# A nanobody against a bacterial DUF4325 protein

The target is a bacterial DUF4325 domain-containing protein, possibly just one domain of it. The binding site is mostly helical, with some adjoining loops. The binder is a 122-residue nanobody with three binding loops, CDR1 to CDR3.

Target: MDEVKKSVYQIVGNPVCVEADDGMKVYAVLKEFLDHNQTVSLSFLNVEMLTSAFLNTAIGLLYKDYPEEIIKRYVKLEDMQPTDAELLKRVVNTAKLYYKDPERMKKSVKAILGEE

Starting nanobody: QVQLVESGGGLVQAGGSLRLSCAASGSTRGINLMGWYRQAPGKQRELVAVILAGFGPFYADSVEGRSTISSDNAKNTVYLQLSSLKPEDTAVYYCNARTDGFDPETGAGDYWGQGTQVTVSS

Structure prediction before any mutation:
């Protein structure tokens, strides 16, 4: 079954993907595929800047609404720079804590201060 | 480089309310967390409330139900509304911002304001 390709650049209309509200546009597209059990390939080609604020909604919010195995089965990511892929890994880990394990999230925020 | 400017501190009677503001400027695009910590004399600095960009607010147990954190993203500003204040809320309140470059071992990507005094009289 052929996968459908979607472009972050075309969805957002801007190579600078830094706003949470623009990430919501990507989330809405991905939600449509997930709700219909359809595979989508999301390309980051021509995206010049990414932040966690954008990715927290674009991808991270999926972890509130869908099981991880469903997200991994249907959403494929392509054309990410290595540094952006590493940022996404941190975004996904934070989303799992924020939505699924608030007590562990609280400890994580406190530990980041690094104070003894 | 991120610069943080707090305002809104002061003296307030127990049971009263205050609204703290923190405006961020400089390289603000990478900010993923903004919020408030506080430090009372002789005590460790403690979390009060933060907003994680794209996710939402997160409150310390000590202020849950008595505080509201909000943001105005157009102004890169966060607000902390404190209500039902108690003398134990007396502290210097510090604005904090963290960026995508944050490293807890080196302190990179972690920015602090100068602090604003909140004093709650009995």
């Amino acid at each position: 079954m052929d996968e459908v390709k979607k472009s972050v650049y075309q969805i957002v209309g801007n190579p600078v993907c830094v706003e949470a509200d623009d990430g919501m546009k990507v989330y809405a597209v991905l939600k449509e595929f997930l709700d219909h059990n359809q595979t989508v390939s999301l390309s980051f080609l021509n995206v010049e800047m990414l932040t966690s604020a954008f990715l927290n909604t674009a991808i991270g919010l999926l972890y509130k609404d869908y099981p991880e195995e469903i997200i991994k089965r249907y959403v494929k990511l392509e054309d990410m720079q290595p540094t952006d892929a590493e940022l996404l890994k941190r975004v996904v880990n934070t989303a799992k804590l924020y939505y699924k394990d608030p007590e562990r999230m609280k400890k994580s925020v406190k530990a980041i201060l690094g104070e003894e | 480089q991120v610069q943080l400017v707090e305002s809104g501190g002061g003296l307030v009677q127990a049971g009263g309310s205050l609204r703290l503001s923190c405006a961020a400027s400089g390289s603000t695009r990478g900010i993923n967390l903004m919020g408030w910590y506080r430090q009372a004399p002789g005590k460790q600095r403690e979390l009060v409330a933060v907003i994680l960009a794209g996710f939402g607010p997160f409150y310390a147990d000590s202020v849950e139900g008595r505080s509201t954190i909000s943001s105005d993203n157009a102004k890169n500003t966060v607000y902390l509304q404190l209500s039902s204040l108690k003398p134990e809320d007396t502290a210097v309140y510090y604005c904090n911002a963290r960026t995508d470059g944050f490293d807890p071992e080196t302190g990179a990507g972690d920015y602090w304001g100068q602090g604003t005094q909140v004093t709650v009289s009995s």

Every structure and change in binding described here is a computer prediction rather than an experimental observation. Numbering runs sequentially along each chain and follows no antibody scheme. Mutations are always in the nanobody. Each mutant is built on and compared with the baseline, the best design so far.

## The loops around target S52 and A53

Q: In CDR1, R29 rests against target M49. In CDR3, D100 hydrogen-bonds to the side chain and backbone of target S52, touches target L87, and bonds through its own backbone to target R90. What do R29K and D100W do?

A: Predicted affinity is much lower, and the complex cannot be modelled reliably. Lysine keeps the charge at 29, so the likelier cause is tryptophan, which is bulky and cannot accept hydrogen bonds as aspartate does.

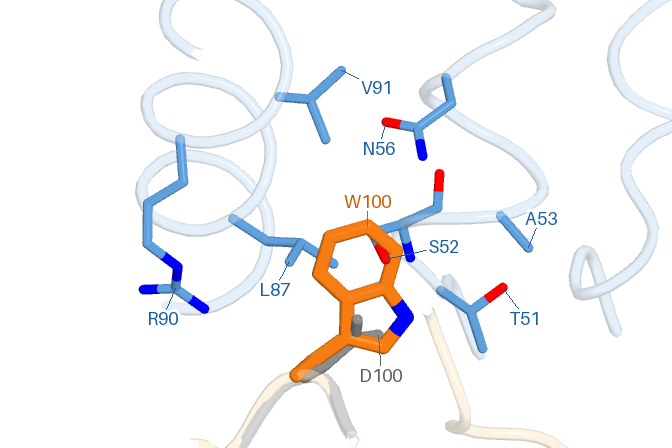
D100W laid onto the baseline pose near target S52, L87 and R90, with the old side chain gray, the new one orange and target residues blue. Here and below, any dashes link polar atoms that lie close in one sampled model; the text goes by what most predictions agree on, which may be fewer bonds.

Q: In CDR2, the nanobody's A53 touches the target's A53, and its backbone bonds to target N56. What happens when A53T joins D100Y, at the contact with target S52?

A: The mutant is a far poorer predicted binder. The pose shifts, and Y100 lies against target S52, L87, R90 and V91, but no longer hydrogen-bonds to the serine. The bond from 53 to target N56 also goes, as does one from nanobody P57 to target Y98. Added surface contact apparently cannot replace these bonds.

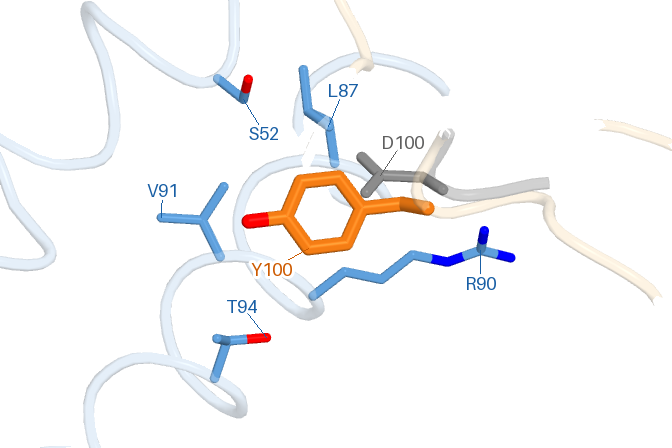
D100Y with target S52, L87, R90 and V91, the old binder laid onto the new pose.

Q: R29 touches target M49, while nanobody E105 has no steady contact. How do R29F and E105A fare?

A: Predicted affinity is about the same, and the baseline stays. F29 still touches target M49, A105 remains free, and nanobody Y37 gains a hydrogen bond to target E115. The contact at 29 seems not to need a charge.

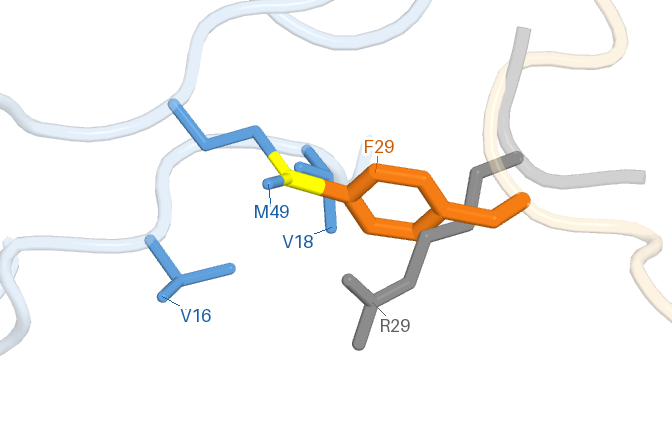
R29F beside target V16, V18 and M49.

Q: Nanobody G54 grazes target A20, A53, N56, T57 and Y99. What if G54L is paired with D100E, which lengthens the acid facing target S52?

A: Predicted affinity is far lower, with no dependable pose. Leucine may not fit where glycine sat, and glutamate may overshoot the serine. The pair cannot separate these explanations.

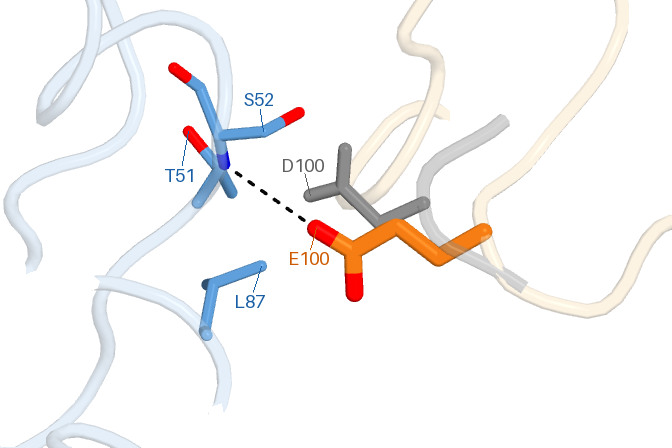
D100E beside target T51, S52 and L87.

Q: G54S adds a small side chain at that same spot near target N56, and F102S replaces a CDR3 ring with no steady contact. What follows?

A: This is a much poorer predicted binder, and its placement is uncertain. Position 54 may lack room even for serine, or need glycine's backbone flexibility, though F102S could contribute.

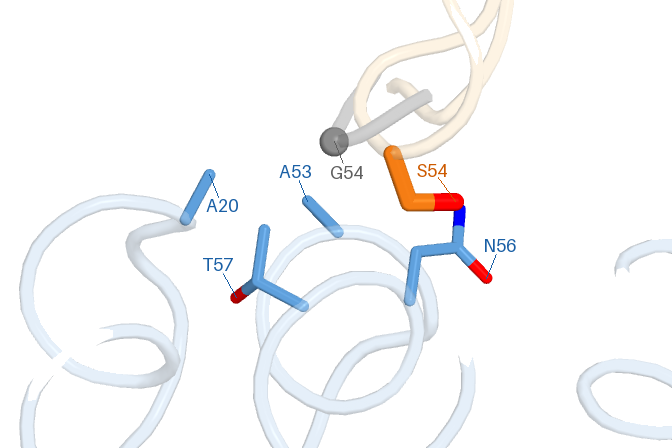
G54S laid onto the baseline pose near target A20, A53, N56 and T57.

Q: D100S shortens the residue bonded to target S52, and F102L alters the unengaged ring. What is the result?

A: Predicted affinity is lower. In a shifted pose, L102 reaches target L97, M105, S108 and I112, and nanobody R29 forms a salt bridge with target D84. S100, however, only brushes target R90. Losing aspartate's bonds to the serine probably outweighs the gains.

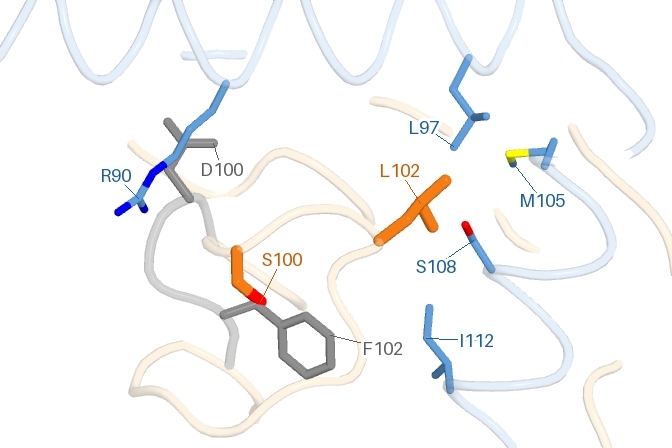
F102L and D100S with target R90, L97, M105, S108 and I112, the old binder laid onto the new pose.

## CDR2 against the target helices

Q: Nanobody F55 nestles among target N56, G60, T94, A95, Y98 and Y99. How does F55L fare with D100H, at the bond to target S52?

A: The mutant is a poorer predicted binder. The pose moves and L55 keeps only target N56, suggesting that leucine fills this largely hydrophobic pocket less well. H100 bonds to the side chain of target S52 but not its backbone, and nanobody P57 loses its bond to target Y98.

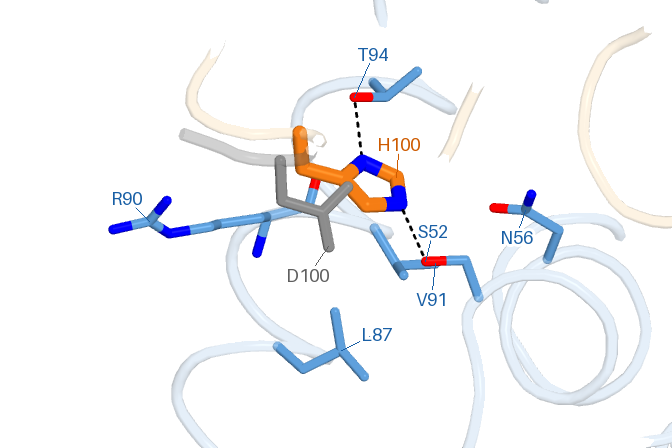
D100H with target S52, L87, R90 and V91, the old binder laid onto the new pose.

Q: Next to the pocket holding F55, nanobody G56 lightly touches target Y98. What do F55L and G56W give?

A: They give a much lower predicted affinity and no trustworthy pose. Tryptophan in place of glycine could crowd the target or distort the loop, while leucine may underfill the pocket.

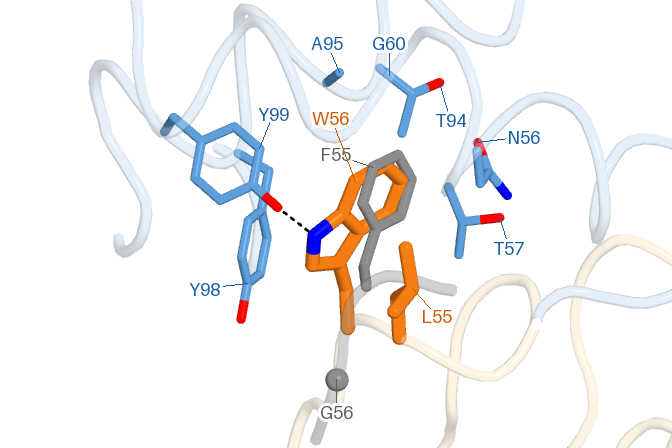
F55L and G56W near target N56, A95, Y98 and Y99.

Q: What if F55S puts a small polar residue beside target Y98 and Y99, while P104T changes a CDR3 proline with no steady contact?

A: The result is a far poorer predicted binder that cannot be placed with confidence. Serine would leave most of the pocket empty, although removing proline could also loosen CDR3.

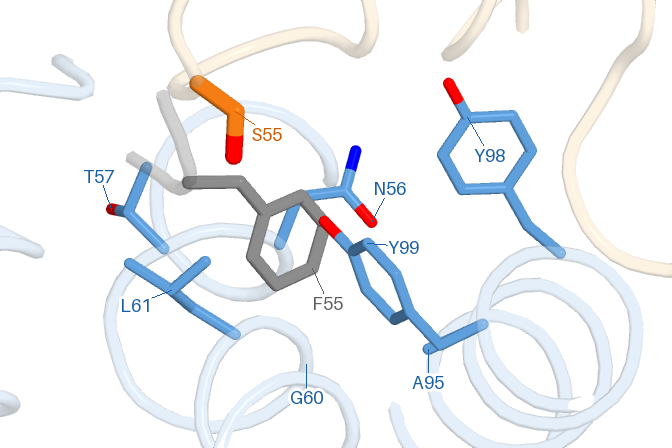
F55S near target N56, A95, Y98 and Y99.

## CDR1 and the base of CDR3

Q: Nanobody N32 just reaches target S52, the hydrogen-bond partner of D100. Can N32D with D100G move the acid from one loop to the other?

A: Predicted affinity is far lower, and no reliable pose emerges. Glycine has no side chain to bond with, and an aspartate at 32 apparently does not compensate.

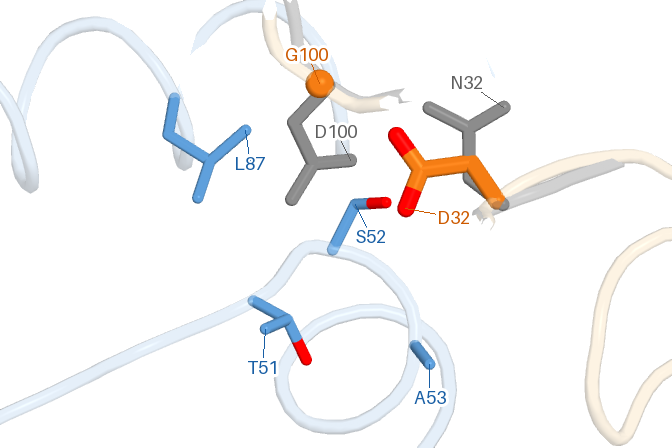
D100G and N32D laid onto the baseline pose near target T51, S52, A53 and L87.

Q: R29 lies against target M49, and nanobody R98 skims target I112 and L113. What comes of R29Y with R98Q?

A: The mutant is a much poorer predicted binder, with an unresolved pose. A ring at 29 was tolerated earlier, so suspicion falls on R98Q. Arginine's reach or charge may matter more than its light contacts suggest.

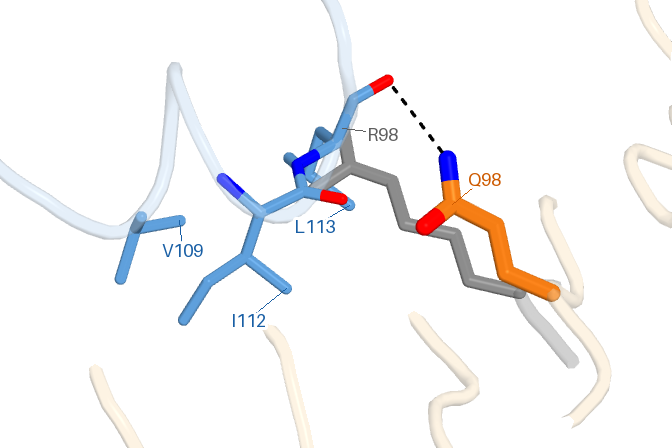
R98Q near target V109, I112 and L113.

Q: N32Y enlarges the residue beside target S52, and R98L offers a hydrophobic side chain to target I112 and L113. How do they fare?

A: Predicted affinity is again far lower, without a credible pose. Tyrosine may crowd the serine, and leucine lacks arginine's polar tip. Either could be responsible.

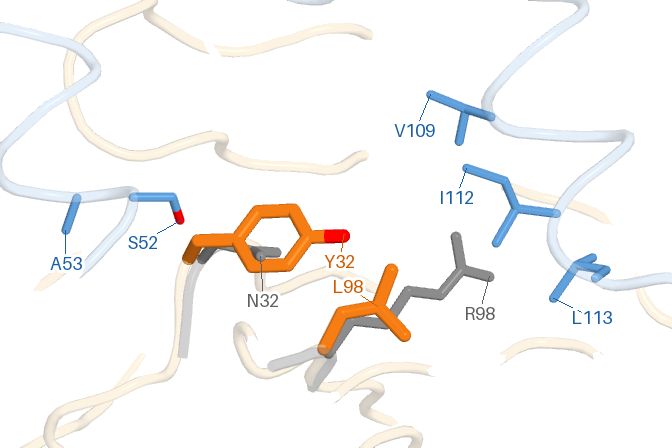
R98L and N32Y laid onto the baseline pose near target S52, I112 and L113.

## The helical face and its edges

Q: In CDR2, F58 leans on target M105 and K106, while F102 has no steady partner. What do F58L and F102V do?

A: Predicted affinity is higher, and both mutations enter the baseline. L58 touches target Y98, M105 and V109, while V102 stays free. Nanobody L33 and Y37 now engage target V109, and nanobody L47 meets target K110. The smaller leucine may let this helix sit closer, though V102 could help indirectly.

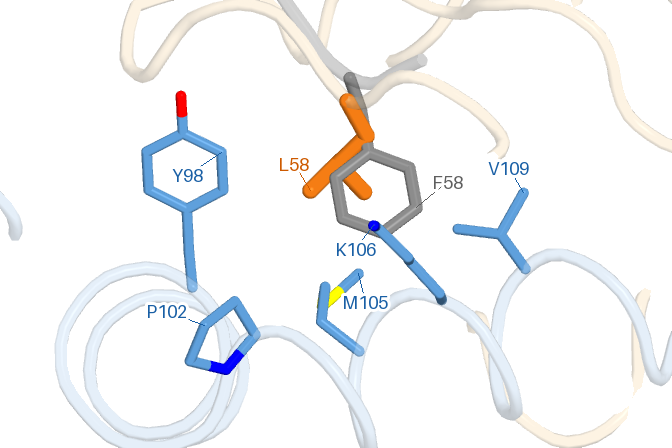
F58L among target Y98, M105, K106 and V109.

Q: Nanobody A53 contacts target A53 and N56, and P104 has no steady contact. What is the effect of A53W with P104T?

A: This mutant is a poorer predicted binder. W53 keeps alanine's contacts and adds none, and T104 stays unengaged. Nanobody R98 loses a hydrogen bond that the baseline makes to the backbone of target V109. The local contacts do not reveal which mutation is responsible.

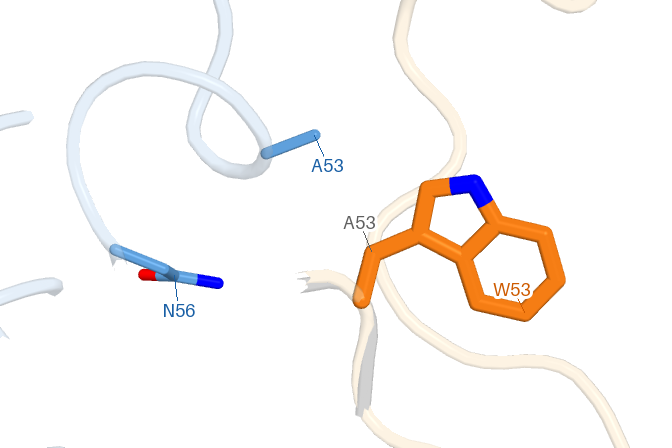
A53W beside target A53 and N56.

Q: In CDR1, N32 grazes target S52 and L33 rests on target V109. What happens with N32E and L33I?

A: Predicted affinity is much lower. E32 presses against target S52, nanobody D100 loses its hold on that serine, and I33 scarcely reaches target V109. A second acid so close may repel or displace D100.

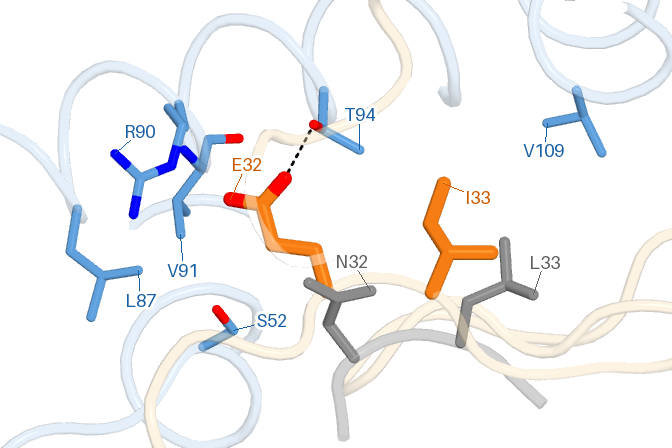
N32E and L33I with target S52, L87, R90 and V109.

Q: A53V modestly enlarges the residue facing target A53 and N56. F55M puts a flexible chain where the ring meets target G60, Y98 and their neighbours. How does the pair fare?

A: It makes a better predicted binder, and both mutations are carried forward. V53 keeps alanine's contacts, and M55 retains the pocket except for target G60. As the pose shifts, nanobody N32 hydrogen-bonds to target S52, and Y37 trades target V109 for E115. Nanobody R29 leaves target M49, and L33 leaves target V109. Methionine's flexibility may permit this reseating, but valine could share the credit.

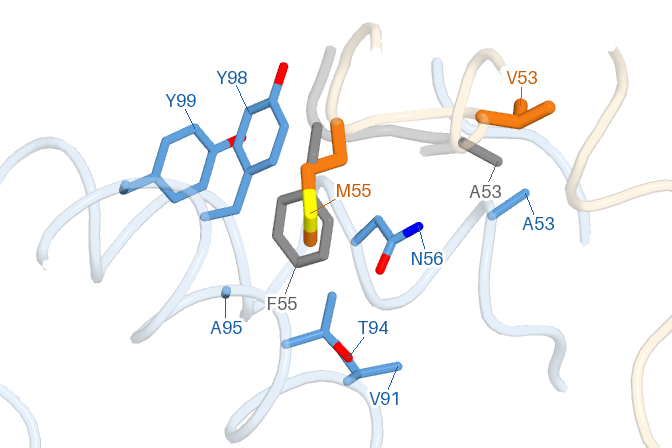
F55M and A53V with target A53, N56, A95, Y98 and Y99.

Q: M55 contacts target N56, T94, A95, Y98 and Y99, and the backbone of P57 bonds to target Y98. What do M55L and P57Y bring?

A: Predicted affinity is lower. Y57 preserves the backbone bond, but L55 loses target T94. The pose shifts, breaking the bonds from nanobody N32 to target S52 and from Y37 to target E115. Branched leucine may fit less well than methionine, or the loop may miss proline's rigidity.

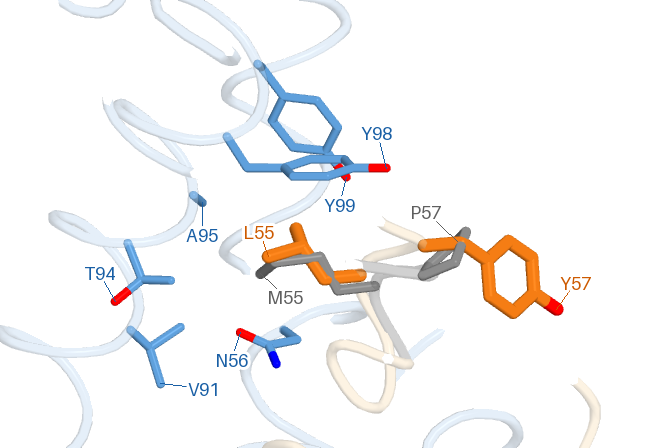
M55L and P57Y near target N56, T94, Y98 and Y99.

Q: With N32 and D100 both now hydrogen-bonded to target S52, how do N32D and D100G fare on this baseline?

A: The mutant is a far poorer predicted binder. D32 still bonds to the serine, but G100 makes only faint contact with target R90, and in the altered pose nanobody Y37 loses target E115. A bond from 32 seems no substitute for aspartate at 100.

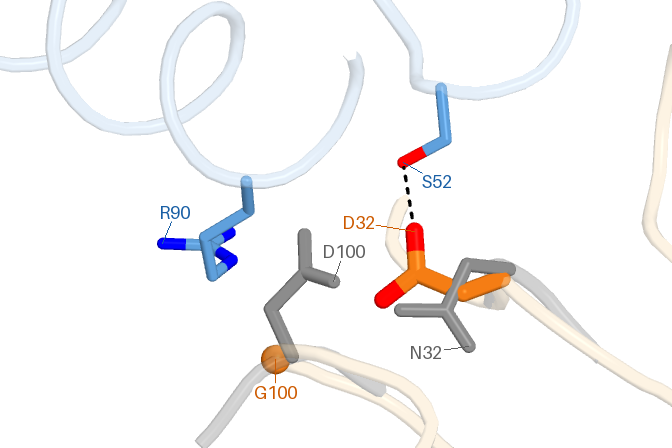
D100G and N32D with target S52 and R90, the old binder laid onto the new pose.

Q: Nanobody R98 now bonds to the backbone of target L113 and forms a salt bridge with target E115. What if R98Q accompanies M55F, in the pocket by target Y98?

A: Predicted affinity is much lower. F55 regains target G60, but Q98 merely touches target I112. The pose moves, and nanobody N32 and Y37 lose their bonds to target S52 and E115. Phenylalanine served in earlier baselines, so the lost salt bridge is the likelier main cause.

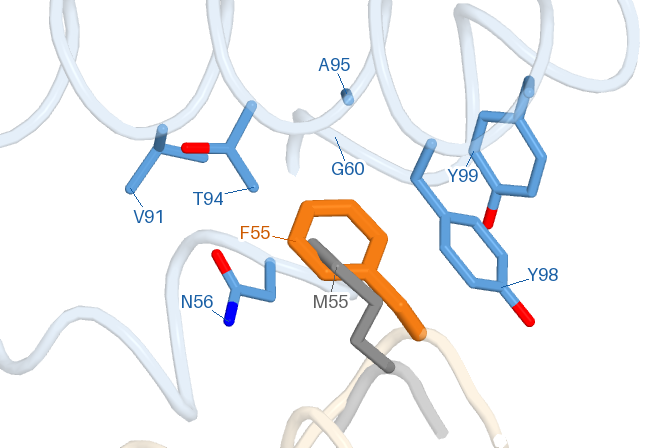
M55F among target N56, G60, T94, Y98 and Y99.

## What this target wants

The best design carries A53V, F55M, F58L and F102V. It is a far better predicted binder than the starting nanobody, and its interface is modelled with confidence.

Final nanobody: QVQLVESGGGLVQAGGSLRLSCAASGSTRGINLMGWYRQAPGKQRELVAVILVGMGPLYADSVEGRSTISSDNAKNTVYLQLSSLKPEDTAVYYCNARTDGVDPETGAGDYWGQGTQVTVSS

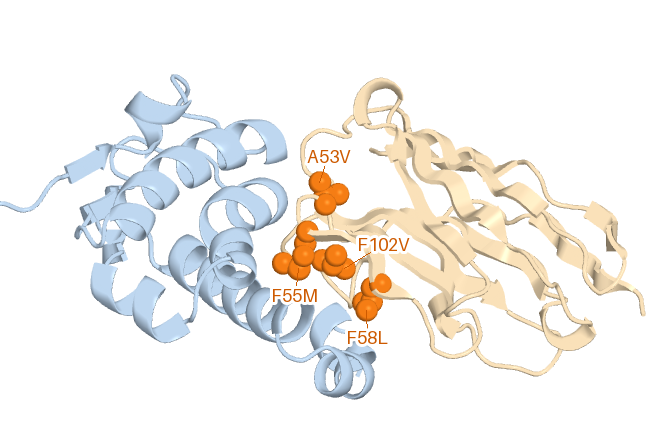
The final complex, with the target pale blue, the binder pale orange and side chains that differ from the start as orange spheres.

Because the mutations came in pairs, individual preferences are inferences. The predictions favor polar anchors on either side of a hydrophobic centre. On one side, nanobody D100 bonds to the side chain and backbone of target S52, supported by a neutral N32. On the other, nanobody R98 and Y37 hold target E115. A salt bridge also links nanobody E64 to target K106.

In the centre, the predictions favor methionine at nanobody position 55, with phenylalanine also workable, to fill the pocket by target A95, Y98 and Y99. They favor a small hydrophobic residue such as valine at 53, and leucine at 58 against target M105, V109 and L113. Position 29 appears more tolerant, and valine at 102 has no steady contact.

The predictions argue against replacing D100 or R98, putting an acid or a large ring at 32, or using leucine or serine at 55. They also favor keeping the glycines at 54 and 56. New contacts elsewhere did not make up for losing a polar anchor.